Target, a GIY-YIG nuclease family protein from Bacillota: MKFKVSFFEERFVDAIGAGIYSISLRTGQGEQLLYIGESVFVLVRCAAHLYEISKGNGYFGFTKDYLGREDITIVFRLIEVEQDKAERVSRETGYVKELEPKMQSGIKDRVKSVEDMISEMTYLLDQE

Starting binder, a nanobody: EVQLVESGGGLVQAGGSLRLSCVASGIKRMKPLNAWYRQPPGNERDWVATIEVTVPEYADSVKGRFTVSRDNAKNTLYLQMNSLEPEDTATYYCWDDKYPIWGQGTLVTVSS

Computed backbone of the complex, before any changes:
């Protein structure tokens, strides 16, 4: 595997706790926002996402072939710290509406199949 | 028609500073996922900085020297570049996640 990871960077310590986060695919042709989520333990949740991505079985559309690319970076960002559950869920919904992530119905709601996620990732990479 | 227009490029001596601007027109507001890329002469386009909502991120080569920001009221993305080095010479492009769109680029030349 030769892909790169950006994992919260300067917000790493703030991501230990509760907040709203995003997952993106970055290439030389721009960035594709894949997912926005919330968690009481953002770092732990996102490490689990990264582990599933690393399997190359189509989680968020990532196959082994895509993980072998040297020109991609999987980017994890903390959008906002928010400890109150109701506020956190409300703000997550607002960000999803505003930013329109490409894979949003994948993990949490299980409404998008792995095959559909692979097809969407193929489309995103072919737009280059 | 939606356009991003960069400005603020030019010739500067090493150690100097420049502020790039990117104004969006033809849309009410950029999506709050924006980036700067640069293409050095004869090389591929490289990522420089991203701002998502209010959260910035920088390439290692520019950390501590460059600052990205966005003014939503002016629909404008900025890149403040300090302590410029000859290796920073490139055409700088702004990018917005809407549609997505690229600017036309602004040339920055850093002389020794």
């Amino acid at each position: 595997m030769k892909f790169k990871v950006s994992f919260f960077e300067e917000r790493f310590v703030d991501a230990i706790g509760a907040g709203i986060y995003s997952i993106s695919l970055r290439t030389g042709q721009g960035e594709q926002l894949l997912y926005i989520g919330e968690s009481v333990f953002v770092l732990v949740r996102c490490a689990a996402h990264l582990y599933e991505i690393s399997k190359g079985n189509g989680y968020f559309g990532f196959t082994k072939d895509y993980l072998g690319r040297e020109d991609i970076t999987i980017v994890f960002r903390l959008i906002e710290v928010e400890q109150d559950k109701a506020e956190r869920v409300s703000r997550e919904t607002g960000y999803v509406k505003e930013l329109e992530p490409k894979m949003q119905s994948g993990i949490k709601d299980r409404v998008k199949s792995v095959e559909d996620m692979i097809s969407e990732m193929t489309y995103l990479l072919d737009q280059e | 028609e939606v356009q991003l227009v960069e400005s603020g490029g030019g010739l500067v001596q090493a150690g100097g500073s420049l502020r790039l601007s990117c104004v969006a027109s033809g849309i009410k507001r950029m999506k709050p996922l924006n980036a700067w890329y640069r293409q050095p002469p004869g090389n591929e386009r490289d990522w420089v900085a991203t701002i998502e909502v209010t959260v910035p991120e920088y390439a290692d080569s520019v950390k501590g020297r460059f600052t990205v920001s966005r003014d939503n009221a002016k629909n404008t993305l900025y890149l403040q570049m300090n302590s410029l080095e000859p290796e920073d010479t490139a055409t700088y492009y702004c990018w917005d996640d809407k549609y997505p769109i690229w600017g036309q680029g602004t040339l920055v030349t850093v002389s020794s």

The site spans target strands carrying Arg26, Glu31, Leu33, Arg77 and Ile79, a loop from Thr27 to Gly30, and a helix bearing Tyr95, Glu98 and Leu99. The binder's CDR1 meets the helix, CDR2 lies on the strands, and framework Tyr37 and Trp102 join CDR3 Trp95 against the loop. Numbering is sequential along each chain, with no antibody scheme.

Every structure and every mutation's effect here is computed, not measured. Mutations are always in the binder, and each mutant is compared with the reference, the best design so far.

## Pro32Val and Leu33Ile

The Pro32Val, Leu33Ile mutant is predicted to associate far less readily than the reference. In CDR1, Pro32 rests against target Glu98 and Leu99, while the neighbouring leucine only grazes the target. Two β-branched residues may distort the loop, but the mutant has no reliable pose to inspect.

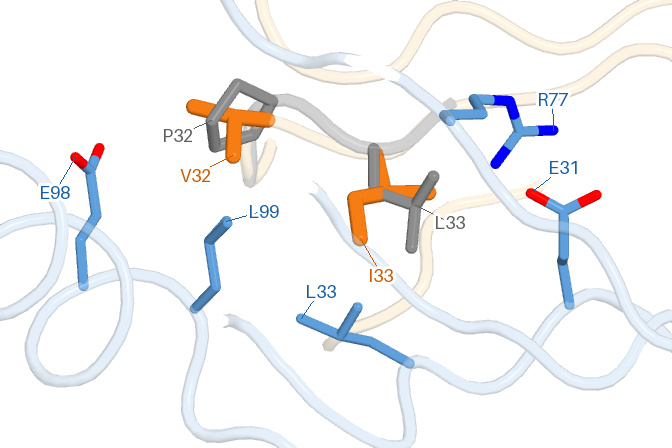
Pro32Val and Leu33Ile near target Glu31, Glu98 and Leu99, with old side chains gray, new ones orange and target residues blue. Throughout, dashed lines are the polar contacts of just the one model drawn; the description keeps to bonds found in a majority of the models.

## Arg29Asn and Leu33Ile

For Arg29Asn with Leu33Ile, the expected effect on affinity is strongly detrimental. CDR1 Arg29 forms a salt bridge with target Glu98, which neutral asparagine cannot do. The complex is no longer placed with confidence, and either mutation could be responsible.

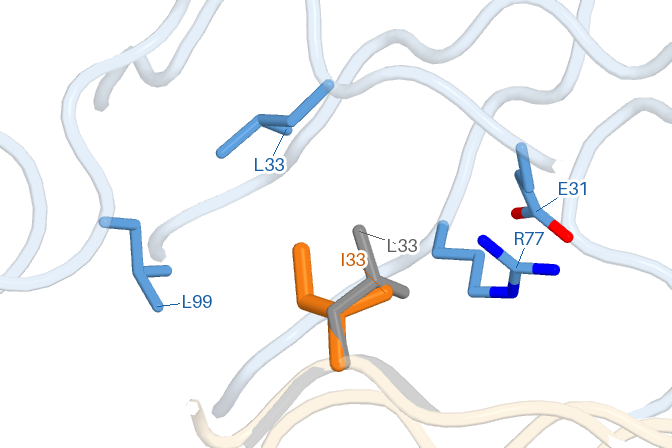
Leu33Ile beside target Glu31, Leu33, Arg77 and Leu99.

## Lys31Asp and Val53Met

Per the model, Lys31Asp with Val53Met probably lowers affinity sharply. CDR1 Lys31 pairs with target Glu100 and hydrogen-bonds to the backbone of target Leu99, while CDR2 Val53 sits against target Ile79 and Tyr95. No dependable pose emerges. An aspartate facing an acidic patch is a plausible cause, though methionine may contribute.

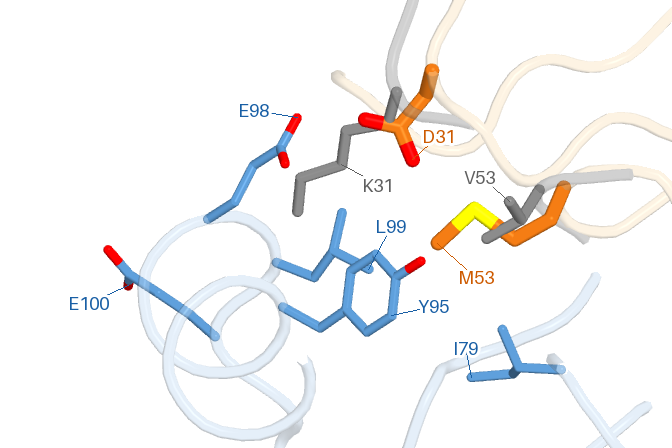
Lys31Asp and Val53Met with target Ile79, Tyr95, Leu99 and Glu100.

## Lys31Arg and Leu33Ile

Take Lys31Arg with Leu33Ile, which hurts predicted binding badly. Arginine keeps the charge, yet loses both of lysine's interactions and merely brushes target Glu98. The isoleucine packs against target Leu33 and binder Thr50 against target Glu31, but binder Glu52 and Val53 lose touch with target Ile79. These CDR1 changes seem to unsettle CDR2 as well.

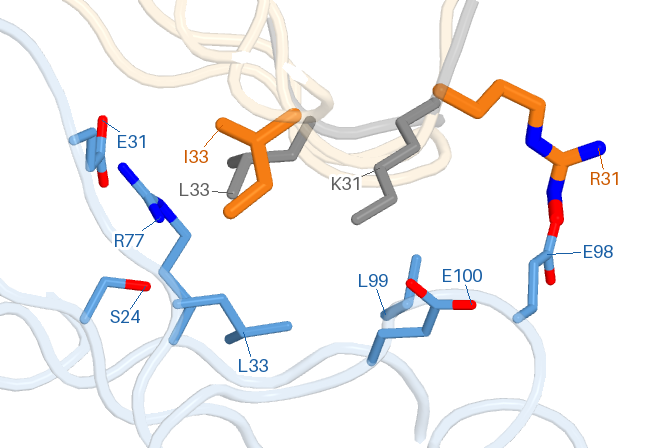
Lys31Arg and Leu33Ile among target Glu31, Leu33, Glu98 and Glu100.

## Glu57Trp and Trp95Asn

With Glu57Trp and Trp95Asn, the binder is modelled as associating much less readily. CDR2 Glu57 bridges target Arg26 and Arg77 and hydrogen-bonds to target Ser6; CDR3 Trp95 covers target Gly30 and Glu31. The mutant gives up both an acid and a broad packing surface, and finds no convincing pose.

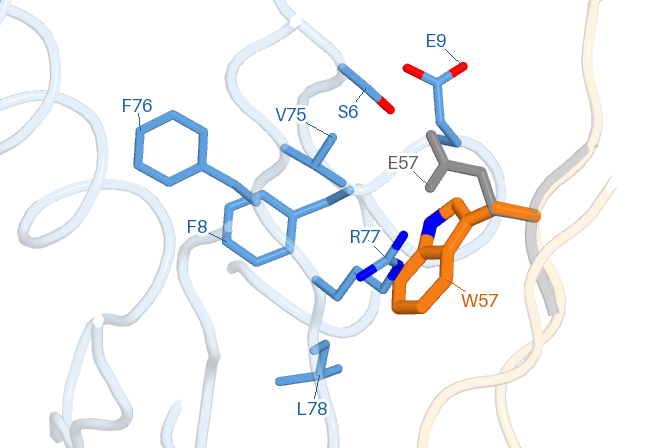
Glu57Trp near target Ser6, Glu9 and Arg77, with the mutant laid onto the reference pose.

## Glu57Arg

The computed effect of Glu57Arg on affinity is severely detrimental. Arginine might have suited target Glu9, which lies uncomfortably near the original glutamate, but it also brings positive charge to target Arg26 and Arg77. The pose becomes uncertain with this mutation alone, suggesting that the arginines dictate the charge needed here.

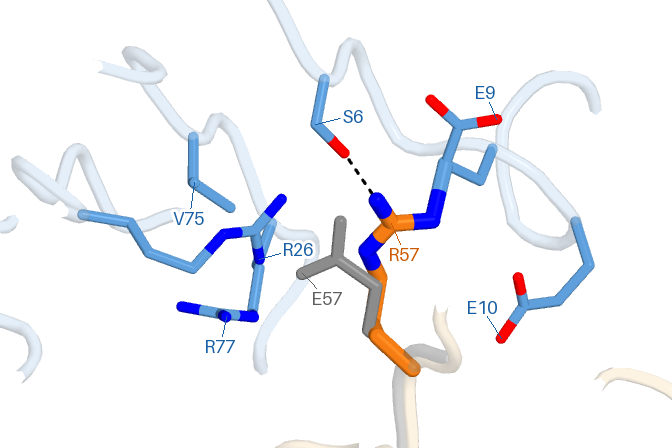
Glu57Arg with target Glu9, Arg26 and Arg77.

## Thr50Ala and Glu57Gly

By the model's estimate, Thr50Ala with Glu57Gly probably cuts affinity steeply. CDR2 Thr50 hydrogen-bonds to target Glu31 and leans on target Arg77. Alanine has no hydroxyl, and glycine cannot replace the salt bridges of Glu57. No trustworthy pose remains, and the two losses cannot be separated.

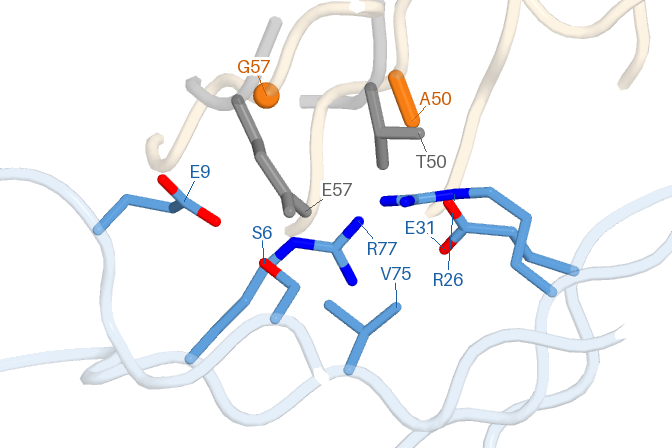
Thr50Ala and Glu57Gly near target Arg26, Glu31 and Arg77.

## Leu33Trp and Val53Ile

Consider Leu33Trp with Val53Ile, which greatly weakens predicted binding. Isoleucine is a modest enlargement of the valine touching target Ile79 and Tyr95, whereas tryptophan adds considerable bulk to CDR1. Crowding is a reasonable guess, but the pose is too uncertain to confirm it.

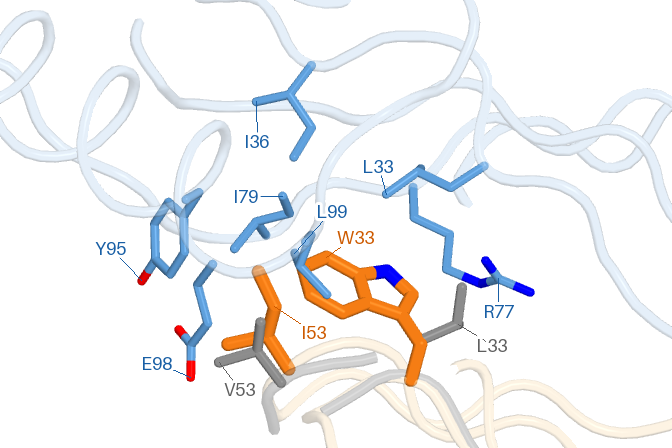
Leu33Trp and Val53Ile near target Leu33, Ile79 and Tyr95, with the mutant superposed on the reference pose.

## Glu52Trp and Glu57Ile

The Glu52Trp, Glu57Ile mutant is expected to associate far less readily. CDR2 Glu52 hydrogen-bonds to target Ser22, pairs with target Arg77 and lies against target Ile79. Both acids serving that arginine become hydrophobic, which may explain why the binder finds no secure placement.

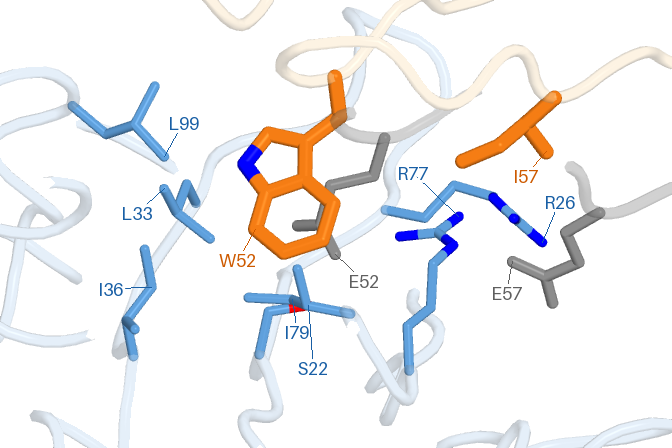
Glu52Trp and Glu57Ile with target Ser22, Arg26, Arg77 and Ile79.

## Pro32Ile and Leu33Ile

For Pro32Ile with Leu33Ile, the modelled effect on affinity is highly detrimental. The proline against target Glu98 and Leu99 again gives way to a β-branched residue, and again no pose is credible. Leu33Ile has accompanied several large setbacks, which makes it suspect, although it has not appeared alone.

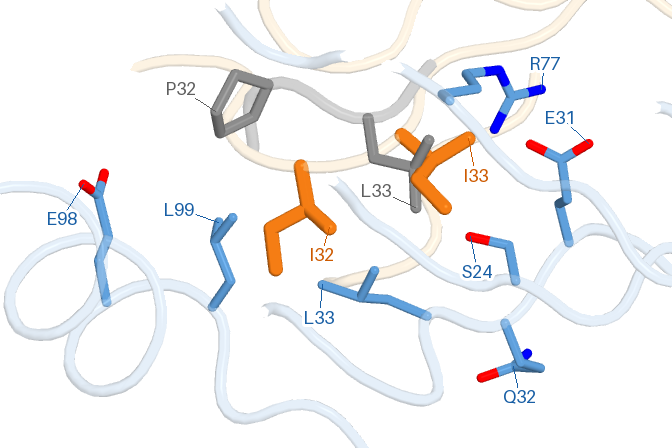
Pro32Ile and Leu33Ile near target Leu33, Glu98 and Leu99.

## Lys31Trp and Asp97Val

According to the model, Lys31Trp with Asp97Val probably reduces affinity greatly. Tryptophan cannot reproduce lysine's salt bridge to target Glu100, and valine removes a CDR3 acid that only skims target Glu31 and Leu99. With no settled pose, the lost bridge is only a possible explanation.

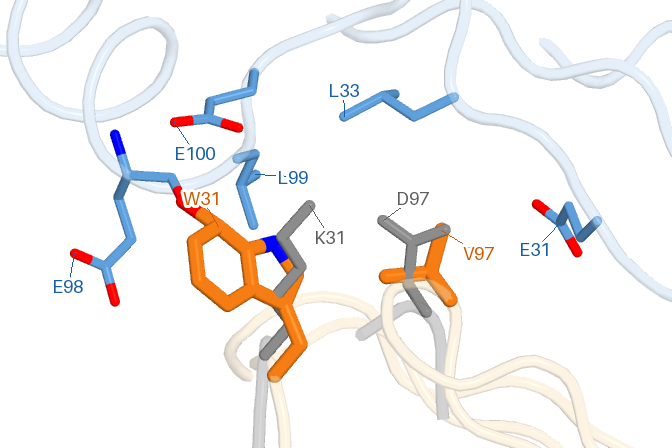
Lys31Trp and Asp97Val with target Glu31, Leu99 and Glu100.

## Pro56Ile

Now take Pro56Ile, which hurts predicted binding, though less drastically. Neither residue at this CDR2 position holds a steady contact with the target. Binder Val55 gains packing against target Arg77 while binder Glu52 loses it against target Ile79, so the proline may act indirectly by shaping the loop.

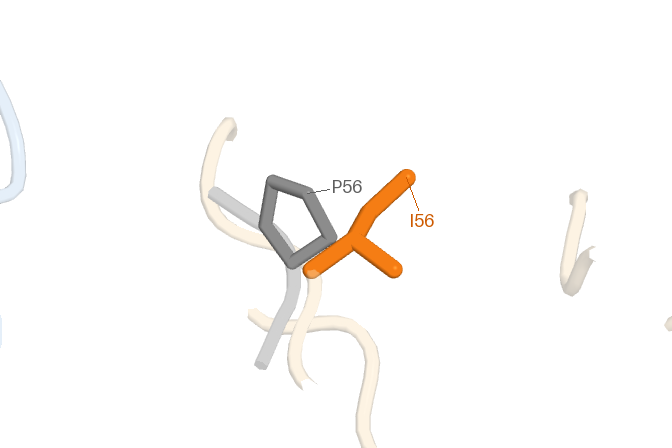
Pro56Ile, with no target residue close enough to be drawn.

## Arg29His and Glu52Thr

The Arg29His, Glu52Thr mutant is predicted to associate more readily and becomes the reference. His29 gives up the salt bridge to target Glu98 and makes no lasting contact. Thr52 loses the bond to target Ser22 and trades the salt bridge with target Arg77 for a hydrogen bond, still packing against that arginine and target Ile79.

Meanwhile, binder Leu33 settles against target Glu31 and Leu33, and binder Lys31 exchanges its salt bridge with target Glu100 for a bond to that residue's backbone. A closer fit may outweigh the lost charge pairs, but neither mutation can be credited alone.

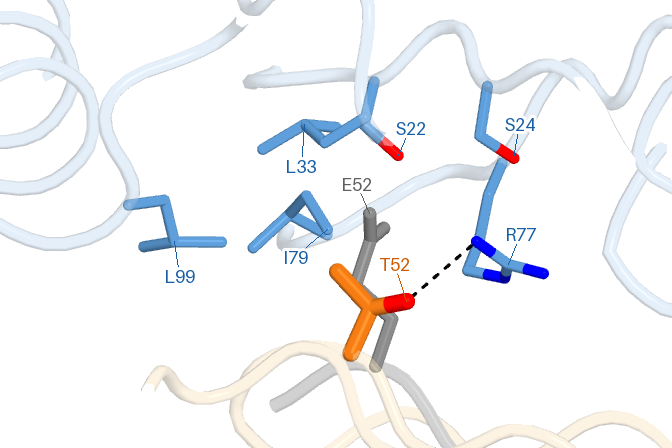
Glu52Thr with target Ser22, Arg77 and Ile79.

## Leu33Gly and Val55Phe

The expected effect of Leu33Gly with Val55Phe on affinity is strongly detrimental. Glycine removes the side chain now resting on target Glu31 and Leu33, while phenylalanine enlarges a CDR2 valine lying against target Arg77 and Ile79. A cavity, a clash or both could explain the absence of a reliable pose.

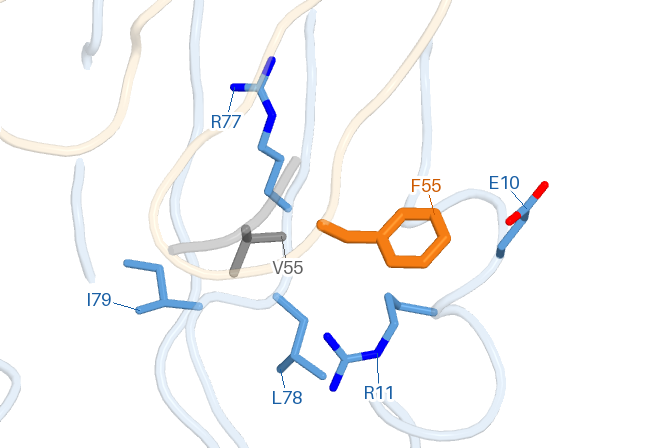
Val55Phe near target Arg77, Leu78 and Ile79.

## Thr52Asn and Asp97Tyr

Per the model, Thr52Asn with Asp97Tyr probably lowers affinity a great deal. Asn52 still touches target Arg77 but loses the hydrogen bond to it and the packing on target Ile79. Tyr97 reaches target Leu33 and Leu99, at the cost of the aspartate's contact with target Gln32 and its bond to the backbone of target Leu33. Binder Lys31 also leaves target Leu99 and Glu100. The new aromatic packing apparently does not compensate.

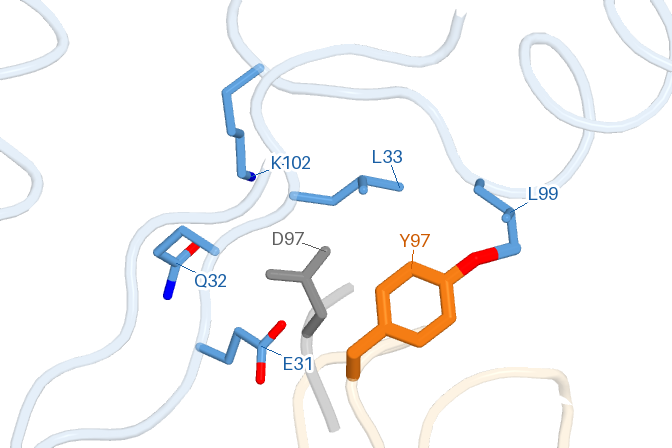
Asp97Tyr among target Gln32, Leu33 and Leu99.

## Glu57Asp

Next is Glu57Asp, which helps predicted binding and is carried forward. The shorter acid lets go of target Ser6 and Arg26 but keeps its salt bridge with target Arg77 and now packs against it, as does binder Thr50. Keeping the charge while shortening the reach may seat CDR2 more snugly. Binder Lys31 loses its contacts with target Leu99 and Glu100 here too, so these appear dispensable.

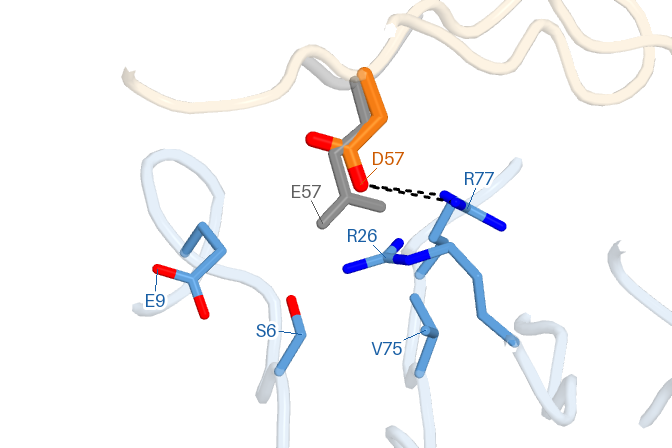
Glu57Asp with target Ser6, Arg26 and Arg77.

## Pro32Gly and Val53Leu

The Pro32Gly, Val53Leu mutant is computed to associate more readily, and both mutations enter the reference. Gly32 surrenders proline's packing on the helix, scarcely reaching target Leu99. Leu53 keeps the valine's current contacts with target Tyr95 and Leu99 and adds target Ile79. Binder Lys31 now pairs with target Glu98, whose backbone accepts a hydrogen bond from CDR3 Lys98. Leucine may fill the hydrophobic patch better while glycine lets CDR1 adjust, but their contributions are not separated.

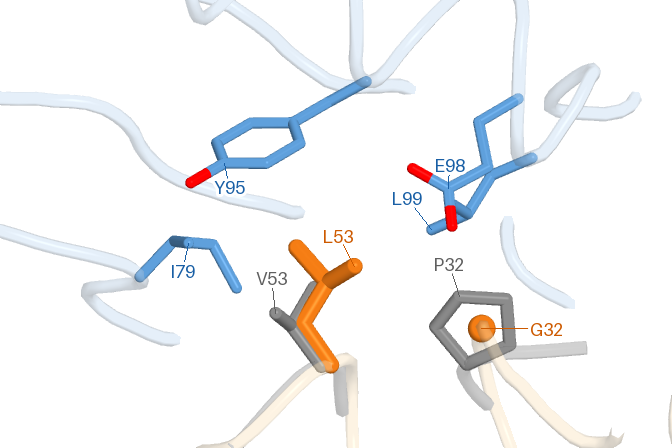
Pro32Gly and Val53Leu with target Ile79, Tyr95, Glu98 and Leu99.

## Thr52Trp

The predicted effect of Thr52Trp on affinity is severely detrimental. Threonine here packs only against target Ile79, whereas tryptophan also reaches target Ser22, Leu33, Ile36 and Leu99. Binder Asp57 gains a salt bridge to target Arg26 but stops packing on target Arg77, and binder Trp95 picks up target Gln32. These mostly added contacts do not explain the result; perhaps the ring is too bulky to fit without strain.

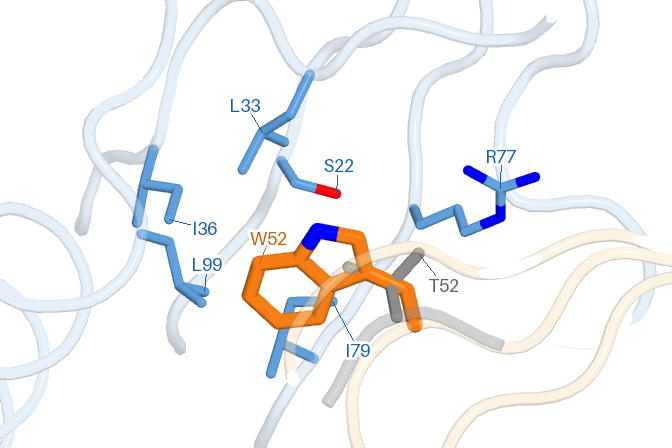
Thr52Trp among target Ser22, Leu33, Ile36, Ile79 and Leu99.

## What this target wants

The best design carries Arg29His, Pro32Gly, Glu52Thr, Val53Leu and Glu57Asp. Its interface is confidently modelled, and it is predicted to bind far better than the starting nanobody.

Final binder: EVQLVESGGGLVQAGGSLRLSCVASGIKHMKGLNAWYRQPPGNERDWVATITLTVPDYADSVKGRFTVSRDNAKNTLYLQMNSLEPEDTATYYCWDDKYPIWGQGTLVTVSS

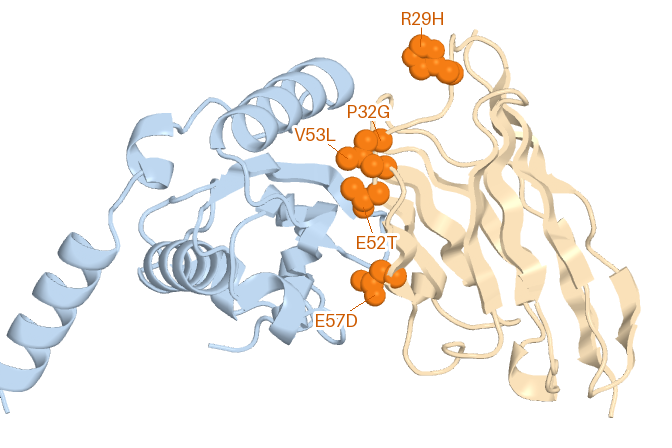
The final complex, with the target pale blue, the binder pale orange and the side chains that differ from the start as orange spheres.

The predictions favor a compact CDR2 fitted around target Arg77 and Ile79. The clearest preference is for an acid at binder position 57, with aspartate ahead of glutamate. The best design pairs this with small threonines at 50 and 52, leucine at 53 against target Ile79, Tyr95 and Leu99, valine at 55, and proline at 56.

In CDR1, the favored combination is Lys31 facing the target's acidic helix, glycine at 32, and leucine at 33 against the target strand, although these were only varied in pairs of mutations. Binder Tyr37, Trp95 and Asp97 hydrogen-bond to the target backbone between Thr27 and Leu33, with binder Trp47 and Trp102 packing nearby. The framework aromatics were never varied, so their importance is inferred from contacts alone.

The predictions argue most directly against arginine at binder position 57, tryptophan at 52 and isoleucine at 56, and more tentatively against replacing the binder's Lys31 or Leu33. At this site they favor well-fitted side chains of suitable charge over added bulk.